Interviewer: What is the target, and where does the binder sit?

Designer: It is an MPN domain-containing protein from Alphaproteobacteria. The binder, a nanobody, covers a helical stretch and the strands and loops beside it. Every structure and every change in binding described here comes from calculation, not measurement.

Interviewer: The target sequence is: MRSPALRQVVPNADPREAHVAAMIDHLRRHLIAAQDRDERFHAIFLDRRNAYLGDAGFGTGCGPSLSLRMRELFARALELGTAGIVVAHNHPSGHCRPSQIDIAATRRLQAVGAALDIELLDHLVITREAVFSMRAGGLL

The starting nanobody is: QLQLVESGGGLVQAGGSMRLSCAASGSSGKFYSGWHRQAPGKQRELVAAIFFDGTSYSDSVKGRFTISRDNTKNTVYLQMNSLKVEDTAVYYCARVTDLFGDKVYWGQGTQVTVSS

A model of the two together, with the target as the first chain:
């Protein structure tokens, strides 16, 4: 059993830095668990104050349709009373730059979410060594 | 508004045990709960953290300290065993309740003094 990147012995011990690192490591662990080369999808569900309600994975082998993943994602979001979501997926290639398909999926997630009063707060592309934020990249 | 109240500190002899508690009023702290400490003349340092189902510890306390959480009581604990004089510090609990870390809450701190 490994304790990935959870040693936060830093000079200032800033909880913001520790929290972000821990969140990224949590997502990476769920997305990059094996070398099976499948894309996996994970979501964190938040209330109106951006506090945690739950999280779940939606990767089910190769080739799941966007519509199926969105249906499952929003079903869970509604069960939890979600106001905001962060989604993440991996690129087995190791390159974290989003594809045009990723960008289109992000816009669709945002549009469906908006219709349900659920905000897409960010979409992260996560690889073993890097993270790309759609929001920081100007794609949201 | 979230308030954090630490309890359980005090004086203990080296080799002893002590449990700190951090009770929160308000929202659940499922994102990040952590214990930090500051010894005289030193910078505040992370001791232990819990995030979802993962825990982490500094090297200096691993194997001796255990962080745990009771979500029904909205309380985080630090069990400290085999205490050493160098564990003497003010212990603070911290909680981050939002995804982006905009809202960091700190307790007032509780003194732990380990005498030889």

Numbering runs sequentially along each chain, not by an antibody scheme, and each step is compared with the template, the best design so far. What does V104I do in CDR3?

Designer: Computed binding holds level, so the template stays. Valine lies against the target's P15 and R16, while isoleucine keeps only P15. The extra carbon brings no evident benefit.

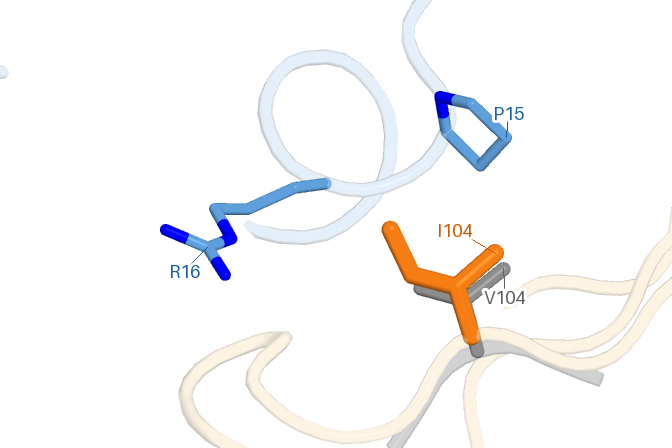
V104I beside target P15 and R16, with the old side chain gray, the new one orange and target residues blue. Each close-up shows one of several predicted models, with close polar atoms joined by dashes; the text goes by what most predictions agree on, which may be fewer bonds.

Interviewer: What about F52V/Y57T in CDR2?

Designer: Computed binding goes up sharply, and this becomes the template. Valine meets the target's H26 and Y52 just as phenylalanine does, and neither residue at binder position 57 has a lasting target contact. A smaller nonpolar group may fit better at 52, but the mutations come together, so neither can take the credit.

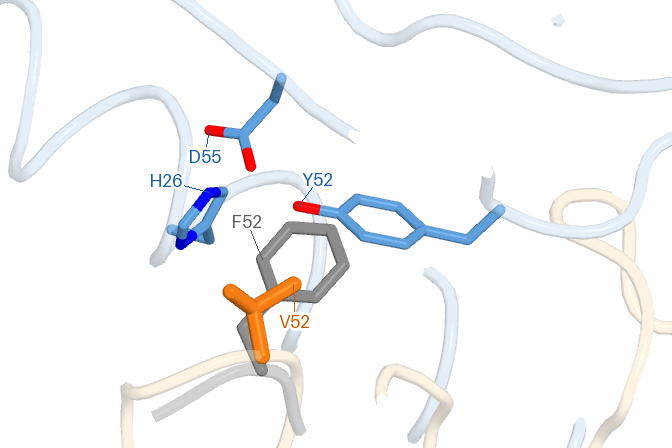
F52V with target H26, Y52 and D55.

Interviewer: How does D98R fare in CDR3?

Designer: There is no real change in computed binding, and D98 stays. The aspartate touches target N50 and has a backbone hydrogen bond with target H19. Arginine rests against target N50 and R49, close to the latter's positive charge, while binder L99 trades its backbone bond from H19 to N50. Gains and losses may cancel.

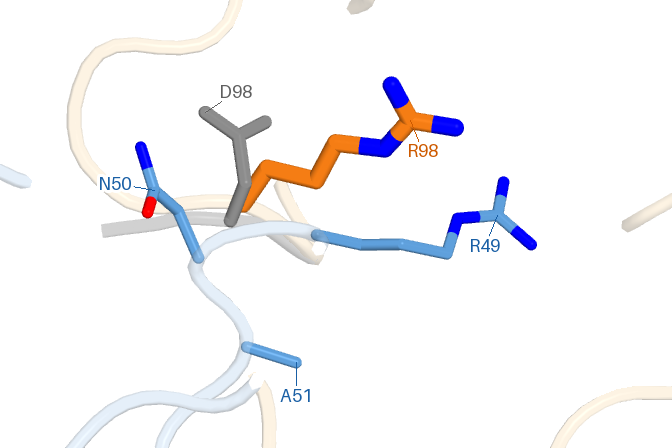
D98R with target R49, N50 and A51.

Interviewer: And T97R, next door?

Designer: Computed binding goes down, so it is dropped. Threonine only grazes target A51, whereas arginine reaches target R49. Repulsion between the two positive side chains is a plausible cause.

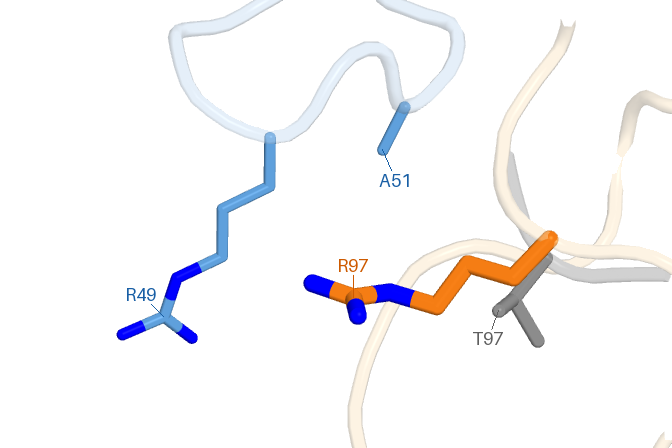
T97R with target R49 and A51.

Interviewer: What happens with G101W in the same loop?

Designer: It sends computed binding far down, and the template stands. Glycine sits at the edge of the target's R16 and H19. With tryptophan the complex cannot be modelled reliably, so I can only infer that the ring lacks room or that the loop needs glycine's flexibility.

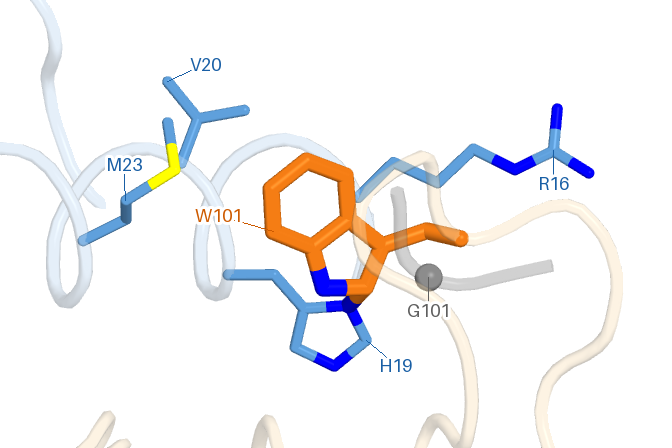
G101W with target R16, H19, V20 and M23.

Interviewer: What does A94W/V104D give?

Designer: Computed binding goes down steeply, and neither is kept. The binder's A94 and V104 both lie against target P15, with V104 also meeting R16. The variant has no trustworthy placement. Bulk at 94 or a charge at 104 could spoil the nonpolar fit around the proline, but this step cannot separate them.

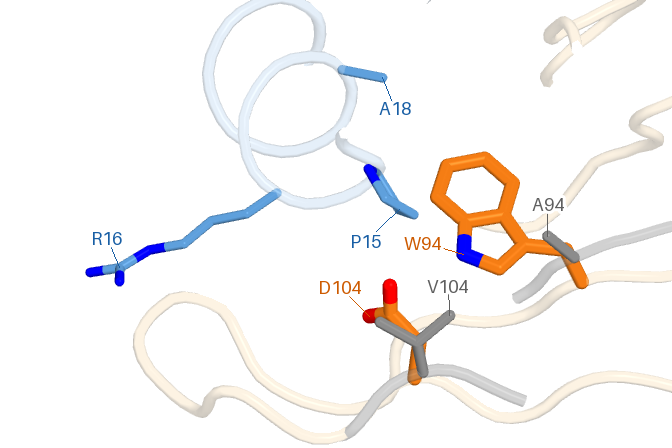
A94W/V104D with target P15, R16 and A18.

Interviewer: How about T97E?

Designer: Computed binding goes up, and E97 joins the template. Threonine skims target A51, and glutamate only skims N50 and A51, so direct contacts do not explain the gain. A longer-range attraction to target R49 is conceivable, but no salt bridge appears.

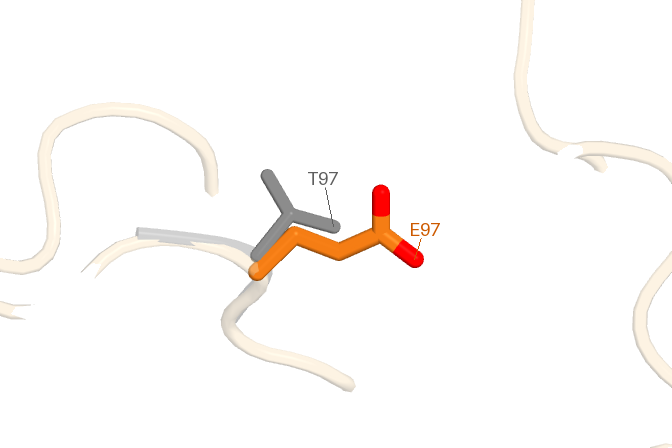
T97E, with no target residue near enough to draw.

Interviewer: And E97V at that same position?

Designer: With valine, computed binding goes down, so glutamate stays. Both make only glancing contact with target N50 and A51. Elsewhere, binder F31 loses target I44 and binder V104 gains target R16. Valine, like threonine, branches close to the backbone, which may suit this loop less well.

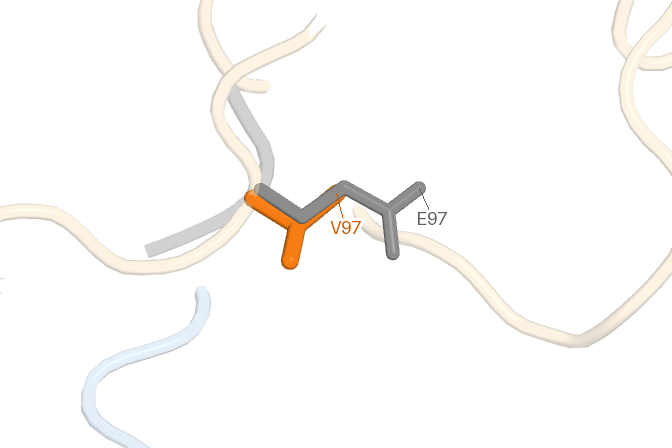
E97V, with no target residue within drawing range.

Interviewer: Back in CDR2, what does V52T do?

Designer: It brings computed binding down, and V52 remains. Threonine keeps valine's contacts with target H26 and Y52 and even adds a hydrogen bond to H26. However, binder F31 loses target H19 and I44. That shift, or the cost of taking a hydroxyl out of water, may outweigh the new bond.

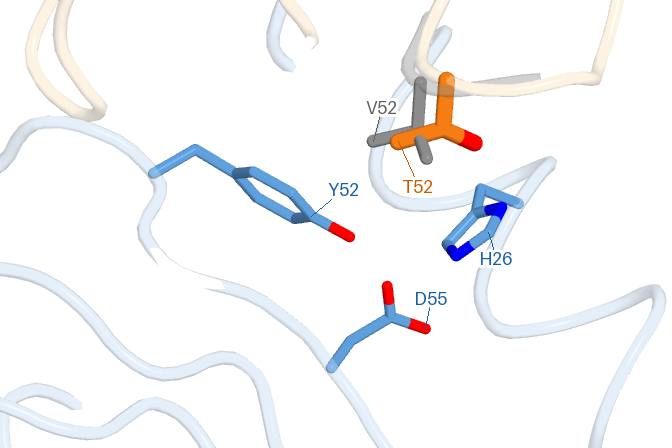
V52T with target H26, Y52 and D55.

Interviewer: What comes of G101N/D102E?

Designer: Computed binding goes down a long way, and the pair is discarded. In this template G101 has a backbone hydrogen bond with target R16, while asparagine holds no persistent contact. Glutamate at 102 lies more fully against R16 than aspartate does. Given G101W, I suspect the loss of glycine, though it is not isolated here.

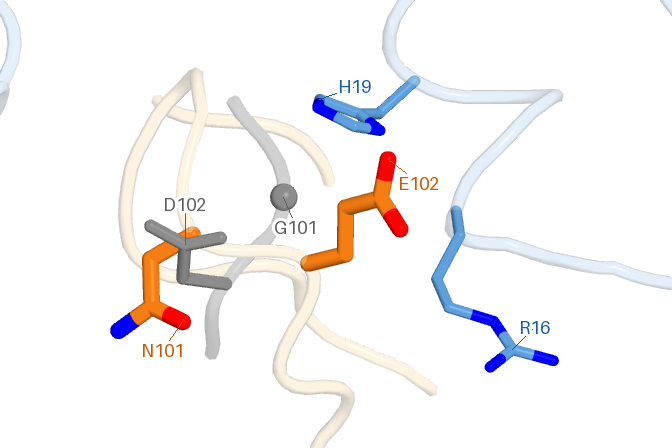
G101N/D102E with target R16 and H19.

Interviewer: What about G54D in CDR2?

Designer: Computed binding goes up, making this the template. Glycine scarcely reaches target R29. Aspartate forms a salt bridge with it and a hydrogen bond with target H26, and binder D53 also gains a salt bridge to R29. The neighboring acids appear to complement this positive spot on the helix.

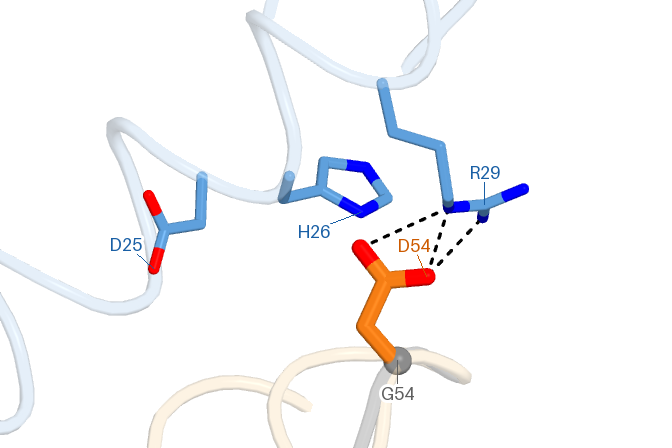
G54D with target D25, H26 and R29.

Interviewer: And K103Q in CDR3?

Designer: Computed binding is essentially unchanged, so K103 stays. Lysine puts a positive charge near target R49, and glutamine only brushes that residue. Removing the like charge brings no clear gain, which suggests the repulsion costs little.

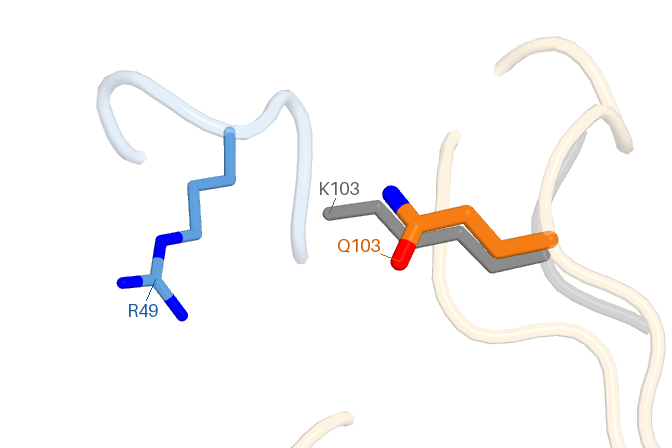
K103Q with target R49.

Interviewer: How does D54H compare?

Designer: Here computed binding goes down, and aspartate is retained. Histidine still leans on target H26 and R29, but without the hydrogen bond or the salt bridge. Those polar interactions, more than filled space, seem to be what aspartate contributes.

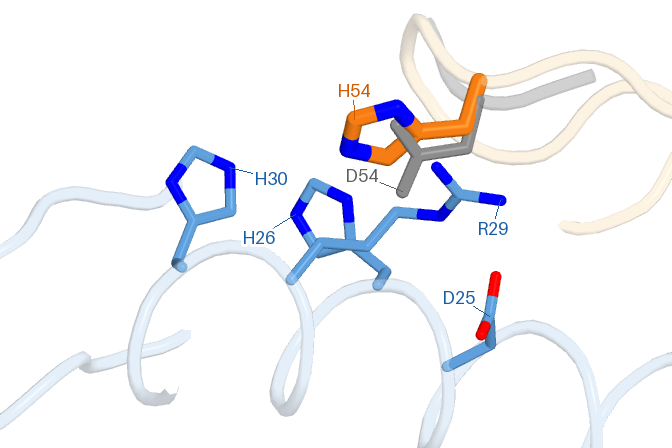
D54H with target D25, H26, R29 and H30.

Interviewer: What does F51A do in that loop?

Designer: It drives computed binding far down, so F51 stays. The ring spans target H19, A22, M23 and H26 along the helix, whereas alanine hardly reaches A22 and H26. Binder F31 also shifts its contacts from target I44 and L46 to M23. Losing so broad a nonpolar contact probably explains the drop.

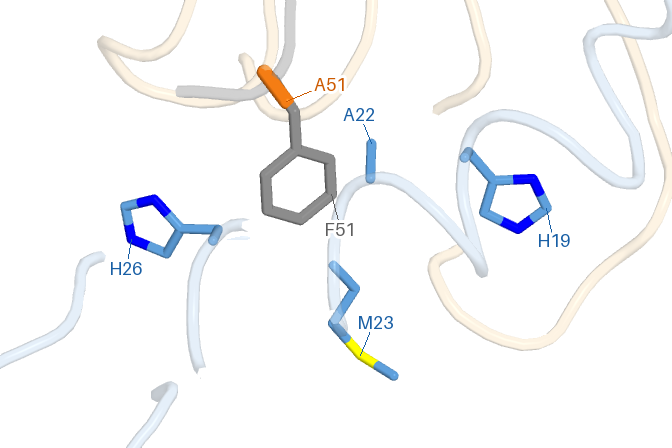
F51A with target H19, A22, M23 and H26.

Interviewer: And G101R?

Designer: Computed binding goes down heavily, and glycine remains. Glycine lightly touches target R16 and H19, while arginine only grazes H19. Farther off, binder D53 loses its salt bridge to target R29. Aromatic, polar and charged replacements all appear in much poorer designs, suggesting that the loop needs a backbone shape or tight fit that glycine allows.

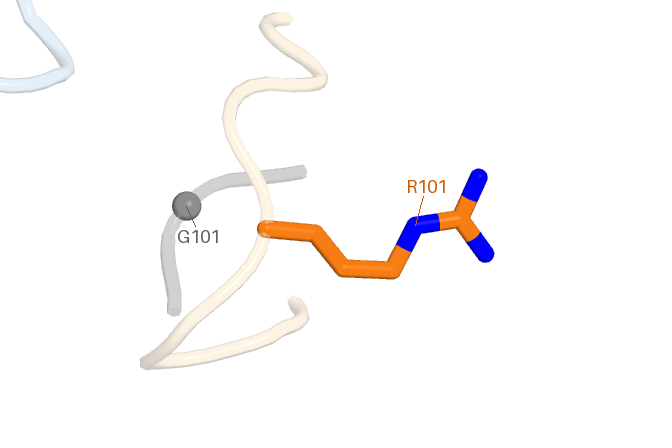
G101R, with the old binder laid onto the new pose and no target residue close enough to draw.

Interviewer: What about Y32F/L99P, in CDR1 and CDR3?

Designer: Computed binding stays about where it is, and so does the template. Phenylalanine keeps tyrosine's contacts with target P15, A18 and H19. Proline keeps leucine's contacts with target L46 and V86 and the backbone bond with H19, but loses M23, L121 and the backbone bond with N50. New hydrogen bonds from binder H36 and K103 to the target backbone may compensate.

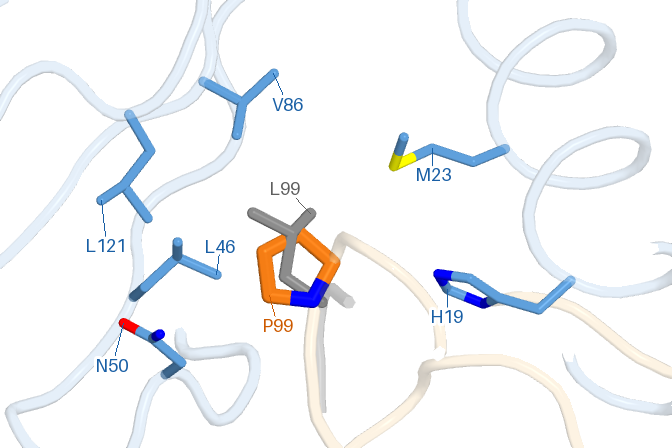
L99P with target H19, M23, L46, N50, V86 and L121.

Interviewer: How does E97M fare?

Designer: It leaves computed binding much the same, and E97 is kept. Methionine, like glutamate, only skims target N50 and A51, so a negative charge is apparently not required. A longer side chain, unbranched near the backbone and not positive, fits all the results at 97, though the contacts do not show why.

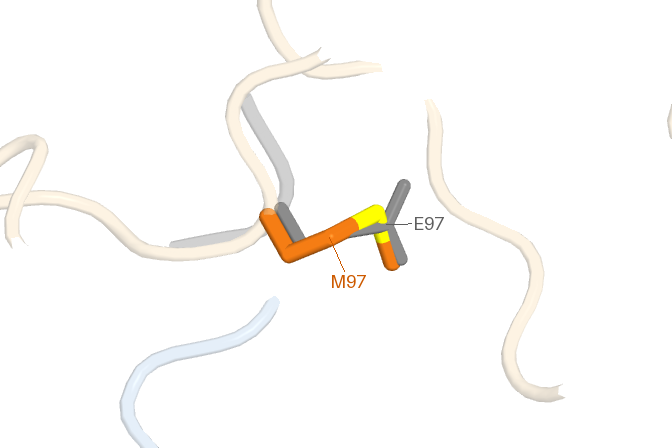
E97M, with no target residue near enough to show.

Interviewer: Which design ranks highest overall?

Designer: The one carrying F52V/G54D/Y57T/T97E. Its computed binding is far above that of the start, and its interface is predicted with confidence.

Its sequence is: QLQLVESGGGLVQAGGSMRLSCAASGSSGKFYSGWHRQAPGKQRELVAAIFVDDTSTSDSVKGRFTISRDNTKNTVYLQMNSLKVEDTAVYYCARVEDLFGDKVYWGQGTQVTVSS

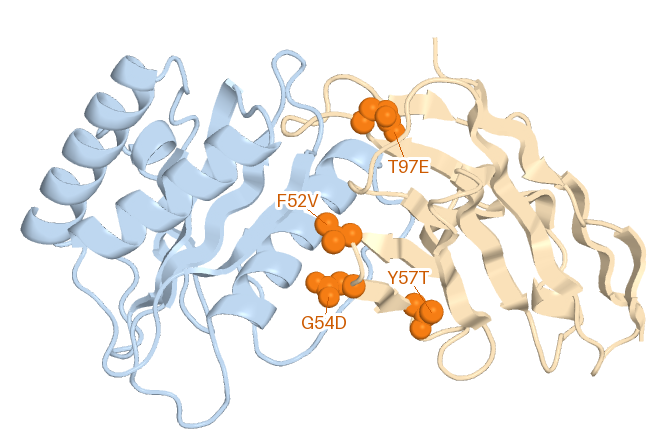
The whole final complex, with the target pale blue, the binder pale orange and side chains that differ from the start as orange spheres.

Interviewer: So what does this target want from a binder?

Designer: The predictions favor nonpolar cover for the target helix, with acidic side chains near target R29. In CDR2, that means a large ring at 51 lying along target H19 to H26, a compact nonpolar residue such as valine at 52, and aspartate at 54 beside D53. The binder's Y32, A94, V96, V104 and W106 surround target P15, while its F31 and L99 reach the nonpolar strand surface around target L46. In CDR3, they favor glycine at 101 and glutamate or methionine at 97.

They argue against replacing binder G101, trimming F51 to alanine, putting threonine at 52 or giving up the acid at 54. They also disfavor arginine or a short branched residue at 97, and the combination of bulk and charge next to target P15.